# Reading the interface of a minibinder for NADH-quinone oxidoreductase subunit C

The target is NADH-quinone oxidoreductase subunit C from Acidobacteriota, possibly one domain of it: MQADPNANLVAQRLREWNARAVESVSEFCGEITIAVPRELIRGAADRCRQDATLHFNLLSDIVCVDRFPLEPRFELNYHLTSIPRRDKVRLRVCLSGDDPVVDSVIAVWPGANWMEREVFDLFGARFHGHPELRRILLPEDWEGHPLRKDYPTEGFR

The starting design is a 63-residue minibinder: SEGEREFLRQRLTKVFRMINADDDLSDSAKQKFLFTMLKNFGFKAPLKADDTPEEIIRKVANA

This is the structural model for those sequences.
């Protein structure tokens, strides 16, 4: 694997697909993170899976971080694995606090179904095009999203 | 099935660790969330009413 993050193969292929797809590339402890504009995440995900040189066939996790009080407030991290290439990459998308919406990647990886509902339930991010976006962890009548930084310390009654 | 239970255990354990790591929630609120989620899925584990969040996580991860 190339140590220079800007020479990363995934970043290169994403730039070839769409010149605006890569906002930044960073490395920490051998892990490459590529910042992608939220409007391009579905297309970037598709390229990561379908490109003949990439083959990211596994979505390992979707991890959300609430950065409150910073804007953009929500950070979504898509952890991708290419099993045949033994490669990993993280795609990062930032969402605004007042409109935390992004396209679903369920059409790219079926495993996104559960993971997107987890994020919706706990943080309130919405995934456009998800066929059944509703709470999966907490009851439907639960108030609020418990991992938001402004969620009450004792919860709601 | 066994595969569905193993998947559920892994997802719940990850989520429970995220909740337990939250510095803004009280232990009482954390415990309530964990019990509520387990009840919602009918996930059976050898839990006690006074288990701490850490004890709940350990028991679920090993169930």
């Amino acid at each position: 694997m190339q140590a220079d993050p800007n020479a990363n193969l995934v970043a290169q292929r994403l730039r070839e697909w769409n010149a605006r797809a890569v906002e930044s590339v960073s490395e920490f402890c051998g892990e490459i993170t590529i910042a992608v504009p939220r409007e391009l995440i579905r297309g970037a995900a598709d390229r990561c899976r379908q490109d003949a040189t990439l083959h990211f066939n596994l979505l390992s996790d979707i991890v959300c971080v609430d950065r409150f009080p910073l804007e953009p407030r929500f950070e979504l991290n898509y952890h991708l694995t290419s099993i045949p290439r033994r490669d990993k990459v993280r795609l990062r998308v930032c969402l605004s606090g007042d409109d935390p919406v992004v396209d679903s990647v369920i059409a790219v990886w079926p495993g996104a179904n559960w993971m997107e509902r987890e994020v919706f339930d706990l943080f309130g991010a919405r995934f456009h095009g998800h066929p059944e976006l509703r709470r999966i962890l907490l009851p439907e009548d639960w108030e609020g999203h418990p991992l938001r930084k402004d969620y009450p310390t004792e919860g709601f009654r | 099935s066994e595969g569905e239970r193993e998947f559920l255990r892994q997802r719940l354990t990850k989520v429970f660790r995220m909740i337990n790591a939250d510095d803004d929630l009280s232990d009482s609120a954390k415990q309530k969330f964990l019990f509520t989620m387990l009840k919602n899925f009918g996930f059976k584990a050898p839990l006690k009413a006074d288990d701490t969040p850490e004890e709940i996580i350990r028991k679920v991860a090993n169930a």

The target site combines a hydrophobic surface, including Trp114, Leu137, Leu138 and Trp142, with acidic Asp61 and Glu118 and a loop from Pro146 to Phe156. The binder meets it with its first two helices and their connecting loop.

All structures and outcomes here are computed predictions, and none comes from an experiment. Each candidate mutates the working design, the best binder so far, and is compared with it.

## The connecting loop and the end of helix 2

What does p.Asp24Tyr do in the binder's loop?

Prediction: The modelled interaction gets weaker, so the start remains the working design. Binder Asp24 forms a salt bridge with target Lys149 and a backbone hydrogen bond to target Thr153. Tyrosine only rests against that lysine, and binder Leu25 loses target Tyr151. Here, packing seems a poor trade for polar bonds.

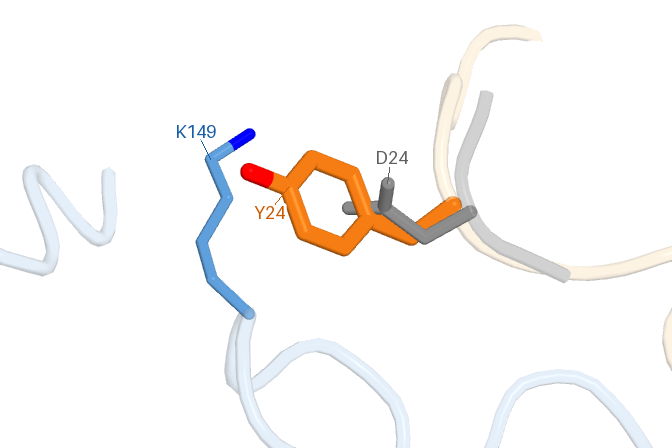
The p.Asp24Tyr mutation beside target Lys149, with the old side chain gray, the new one orange and the target blue. These views use one predicted model apiece and draw its polar contacts as dashes; a bond that most other predictions lack is treated as absent in the text.

How does p.Asp22Glu in the loop fare with p.Phe41Tyr in helix 2?

Prediction: The modelled interaction is about the same, and neither mutation is kept. Binder residue 22 exchanges packing on target Leu147 for a salt bridge with target Lys149. Binder Tyr41 still touches target Trp114 and Leu137 and now hydrogen-bonds to the backbone of target Ile136. These new bonds bring no net benefit.

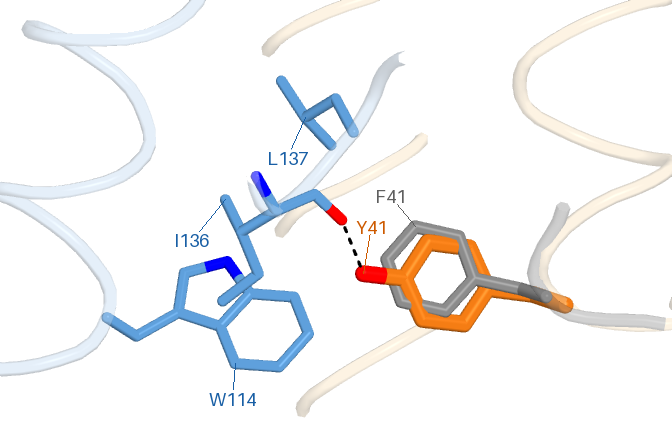
The p.Phe41Tyr mutation with target Trp114, Ile136 and Leu137.

What about p.Asp22Gln alone?

Prediction: It gives a predicted gain and enters the working design. Binder Gln22 hydrogen-bonds to the backbone of target Leu147, against which aspartate only packs. Binder Ser26 gains a bond to the backbone of target Thr153, while binder Asp24 loses its salt bridge. A neutral amide, able to donate hydrogen bonds, may suit this backbone better than an acid.

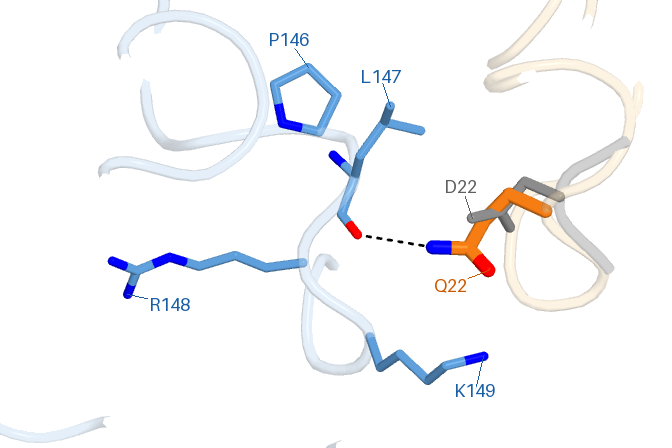
The p.Asp22Gln mutation beside target Pro146 through Lys149.

## The helical faces

What follows from p.Phe7Val and p.Leu12Ala in helix 1?

Prediction: A large predicted loss rules out the pair. Binder Phe7 lies against target Trp114 and binder Leu12 grazes target Leu137, but neither smaller replacement holds a contact. The binder shifts, making new contacts elsewhere while its Leu8 and Arg11 also leave the tryptophan. Uncovering that ring is a plausible cost.

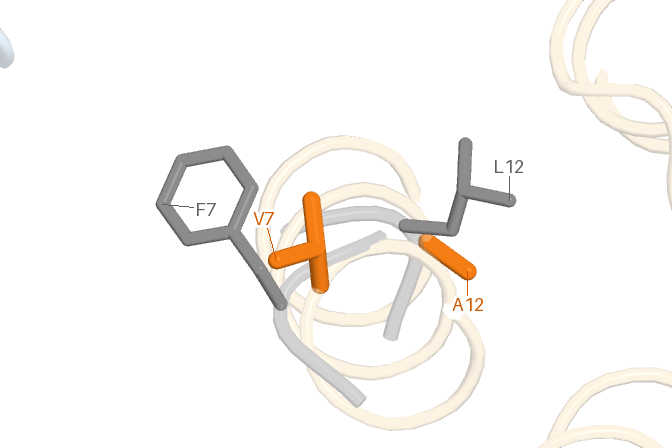
The p.Phe7Val and p.Leu12Ala mutations, with the old binder laid onto the new pose.

What happens with p.Asp24Glu in the loop and p.Thr36Trp in helix 2?

Prediction: The modelled interaction gets much weaker, and both are dropped. Binder Glu24 keeps the backbone bond to target Thr153 and touches target Lys149. Binder residue 36 moves from target Pro139 and Trp142 to Leu138 and Pro139. Tryptophan may be too bulky here, though its effect is not isolated.

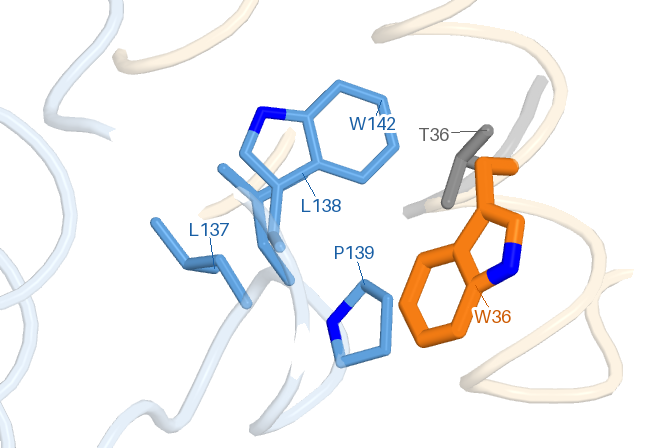
The p.Thr36Trp mutation with target Leu137, Leu138, Pro139 and Trp142.

How does helix 2 respond to p.Thr36Phe with p.Met37Phe?

Prediction: The predicted loss is large, so the working design stands. Binder Phe36 meets target Leu138 in place of Pro139, and binder Phe37 meets target Leu122 in place of Leu137. The binder repositions, losing contacts in helix 1 and at its Gln22. Adjacent rigid rings probably fit less easily than a small threonine and a flexible methionine.

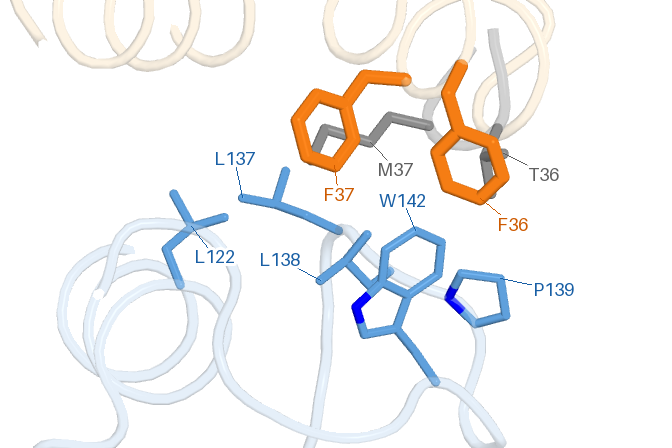
The p.Thr36Phe and p.Met37Phe mutations among target Leu122, Leu137, Leu138, Pro139 and Trp142.

## Loop positions 24 and 25, with helices 2 and 3

What does p.Leu25Phe do in the loop?

Prediction: Little changes, and leucine stays. Where binder Leu25 only brushes the target, phenylalanine settles against target Tyr151 and Thr153. However, binder Gln22 and Asp24 lose hydrogen bonds and binder Ile19 leaves target Leu147, which may cancel the added packing.

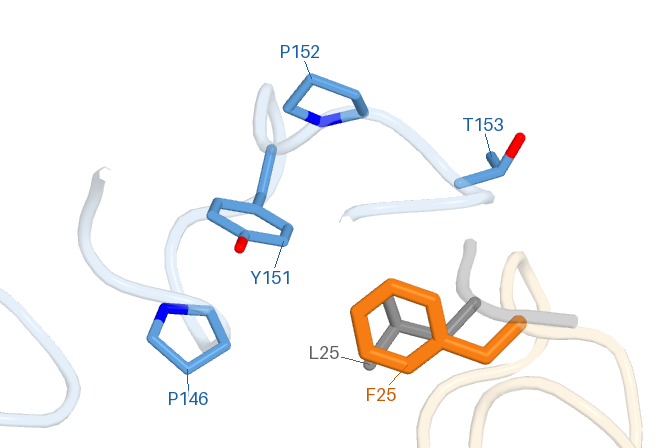
The p.Leu25Phe mutation with target Pro146, Tyr151, Pro152 and Thr153.

What comes of p.Asp24Tyr together with p.Ile57Thr in helix 3?

Prediction: The modelled interaction gets stronger, and both mutations are carried forward. Binder Tyr24 keeps the backbone bond to target Thr153, hydrogen-bonds to the backbone of target Pro146, Leu147 and Arg148, and lies along target Leu147 through Lys149. Binder Gln22 trades its hydrogen bond for packing. Binder residue 57 has no lasting target contact in either form.

The same tyrosine gives a predicted loss in the starting design. With binder Gln22 present, it has no salt bridge to displace and may settle differently, although binder Thr57 could also contribute.

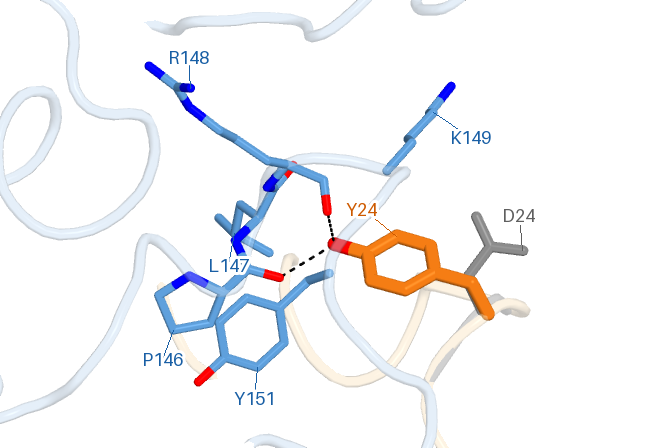
The p.Asp24Tyr mutation with target Pro146 through Lys149 and Tyr151.

How do p.Tyr24Arg and p.Phe41Leu compare with the working design?

Prediction: They come out roughly level and are not adopted. Binder Arg24 gives up tyrosine's bonds to target Pro146 through Arg148, but retains target Lys149 and Thr153 and bonds to the backbone of target Tyr151. Binder Leu41 keeps target Leu137 but loses Trp114. New packing by binder Arg11 and Asn40 may compensate.

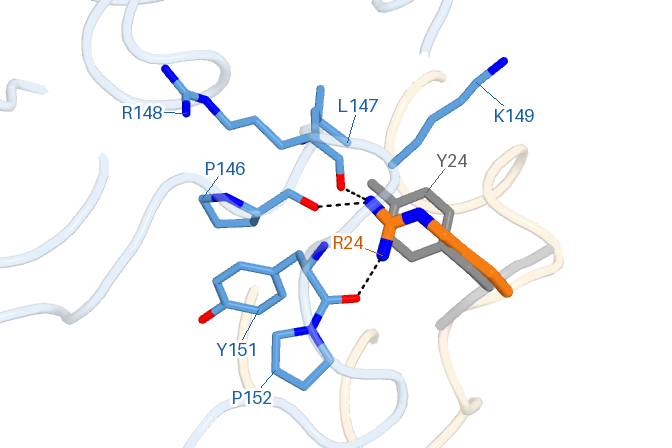
The p.Tyr24Arg mutation with target Pro146 through Lys149, Tyr151 and Pro152.

What if the loop takes p.Tyr24Asp and p.Leu25Ser?

Prediction: This candidate suffers a large predicted loss and is set aside. It cannot be placed reliably on the target, so its contacts are unknown. Removing the network around binder Tyr24 along with the neighboring leucine's bulk may leave the loop poorly anchored.

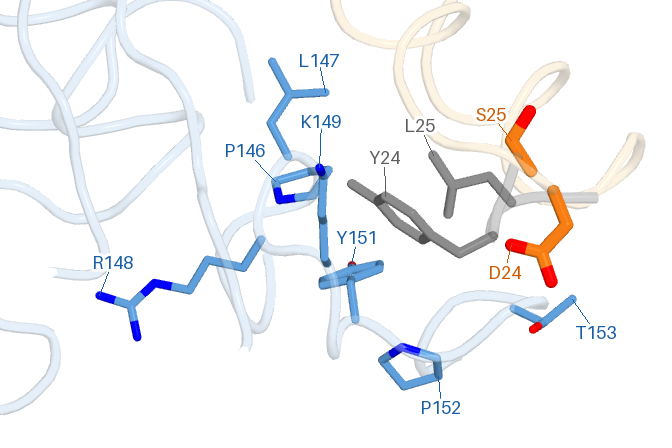
The p.Tyr24Asp and p.Leu25Ser variant laid onto the earlier design's pose, near target Pro146 through Lys149 and Tyr151 through Thr153.

## Helix 2 and its neighbors

What is the effect of p.Met37Tyr with p.Asn40Phe in helix 2?

Prediction: The modelled interaction becomes far weaker, and neither is kept. In the working design, binder Met37 sits against target Leu137 and Leu138, and binder Asn40 bonds to the backbone of target Leu137. The candidate has no dependable placement to inspect. Phenylalanine cannot make that side-chain bond, and two rings may crowd the surface.

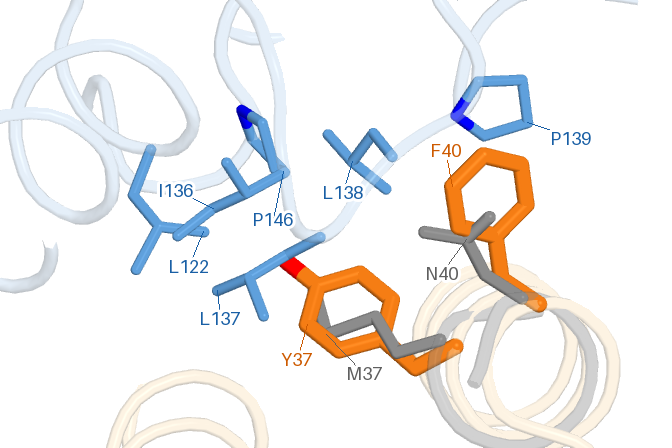
The p.Met37Tyr and p.Asn40Phe mutations with target Leu122, Ile136 through Pro139, and Pro146.

And p.Phe33Leu with p.Phe41Ile, in the same helix?

Prediction: A predicted gain brings both into the working design. Binder Leu33 keeps target Trp142 and Pro146 and exchanges Tyr151 for Leu138, while binder Ile41 retains target Trp114 and Leu137. Binder Leu25 now covers target Tyr151, and binder Asn40 adds a bond to the backbone of target Leu138 and packing on Pro139. Smaller hydrophobic side chains may let the helix sit closer, but neither can be credited alone.

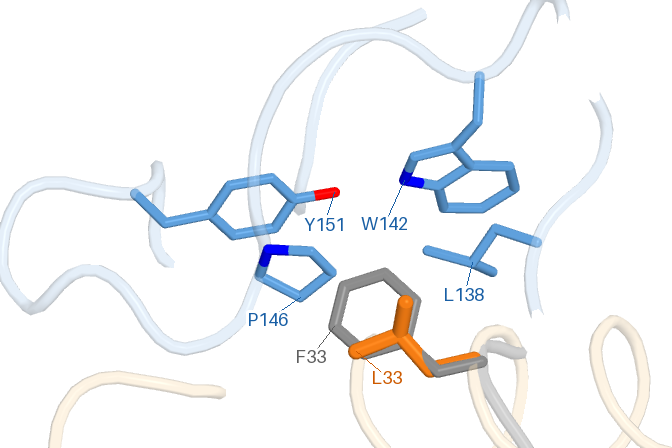
The p.Phe33Leu mutation with target Leu138, Trp142, Pro146 and Tyr151.

What do p.Asn20Leu in helix 1 and p.Asp27Pro in helix 2 do?

Prediction: The modelled interaction holds about steady, and the pair is left out. Neither position maintains a target contact before or after, which may explain the indifference, although binder Ile19 loses target Leu147.

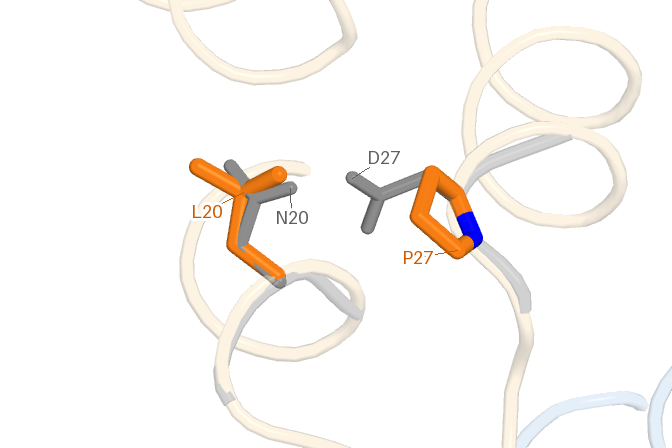
The binder mutations p.Asn20Leu and p.Asp27Pro.

Where does p.Leu12Phe in helix 1 lead when paired with p.Ala29Gln in helix 2?

Prediction: The result is a predicted loss, so both are discarded. Binder Phe12 packs more fully on target Leu137, but binder Gln29 loses alanine's contact with target Glu154. Binder Leu8 and Arg11 also leave target Trp114. Binder Glu4 reaches that ring and forms salt bridges with target Arg117 and Arg134, apparently without making up the difference.

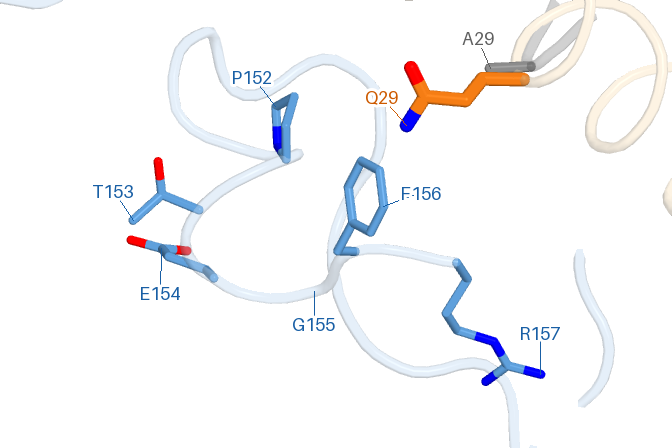
The p.Ala29Gln mutation beside target Pro152 through Arg157.

How does p.Phe7Trp in helix 1 fare with p.Leu33Glu in helix 2?

Prediction: The modelled interaction weakens, leaving the working design unchanged. Binder residue 7 moves from target Trp114 to Met115. Binder Glu33 keeps target Trp142 and Pro146 but loses Leu138. Either the lost aromatic contact or a charge on a hydrophobic surface could be responsible.

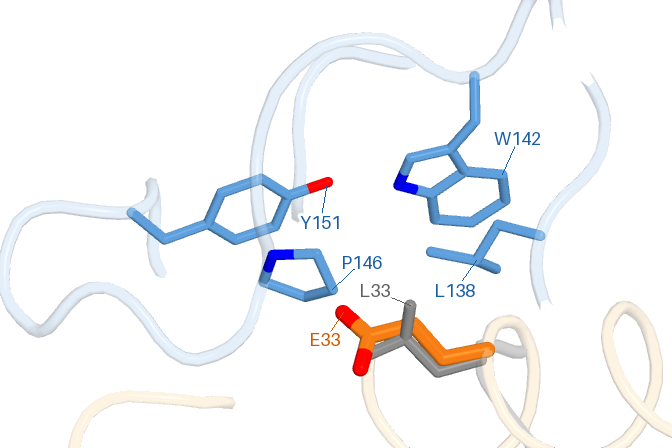
The p.Leu33Glu mutation with target Leu138, Trp142, Pro146 and Tyr151.

What results from p.Ser26Phe in the loop with p.Thr36Trp in helix 2?

Prediction: There is a large predicted loss, and neither is retained. Binder Ser26 hydrogen-bonds to target Thr153 and Glu154, whereas phenylalanine finds no stable contact. Binder Trp36 loses target Leu138, and the binder shifts, parting its Leu8 and Arg11 from target Trp114. Lost bonds and added bulk may both matter.

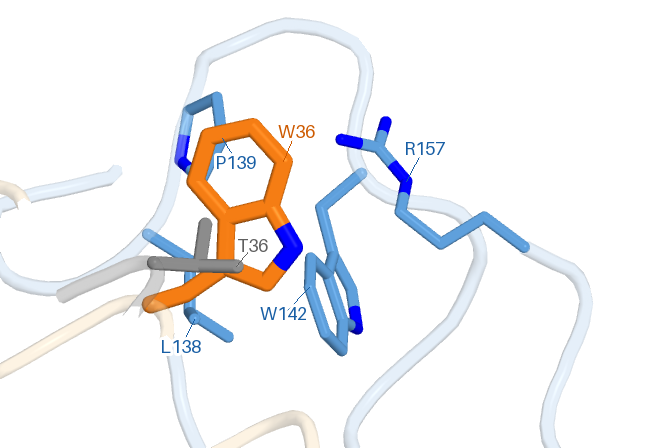
The p.Thr36Trp mutation with target Leu138, Pro139, Trp142 and Arg157.

## The whole interface

The best design in the series carries p.Asp22Gln, p.Asp24Tyr, p.Phe33Leu, p.Phe41Ile and p.Ile57Thr. It shows a large predicted gain over the start, with a confidently modelled interface.

Its sequence is: SEGEREFLRQRLTKVFRMINAQDYLSDSAKQKLLFTMLKNIGFKAPLKADDTPEEITRKVANA

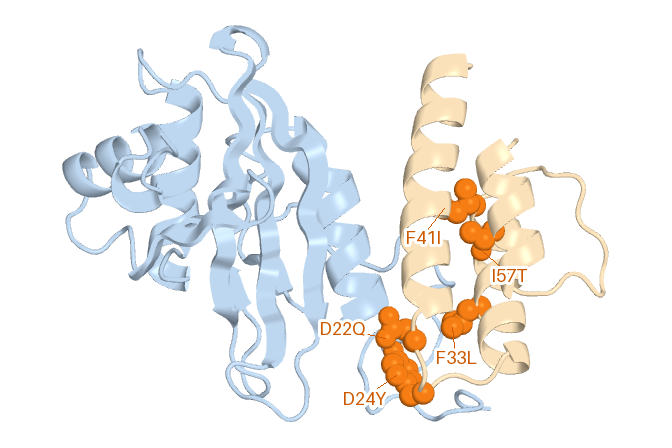
The final complex, with the target pale blue, the binder pale orange and side chains that differ from the start as orange spheres.

In binder helix 1, the predictions favor hydrophobic Phe7 and Leu8 against target Trp114. Binder Arg11 and Lys14 pair with target Asp61 and Glu118, and binder Val15 and Met18 add packing, though these four are never varied.

In the binder's loop, they favor a neutral amide at 22, tyrosine at 24 in the company of Gln22 and Thr57, and a small hydrogen-bonding serine at 26. In helix 2, they favor aliphatic residues at 33 and 41 together, compact Thr36, flexible Met37, and Asn40 to bond with the target backbone.

The changes to avoid, all inferred from paired mutations, are aromatic rings at binder positions 26, 36, 37 and 40, a charge at 33, and shrinking 7 with 12 or 24 with 25.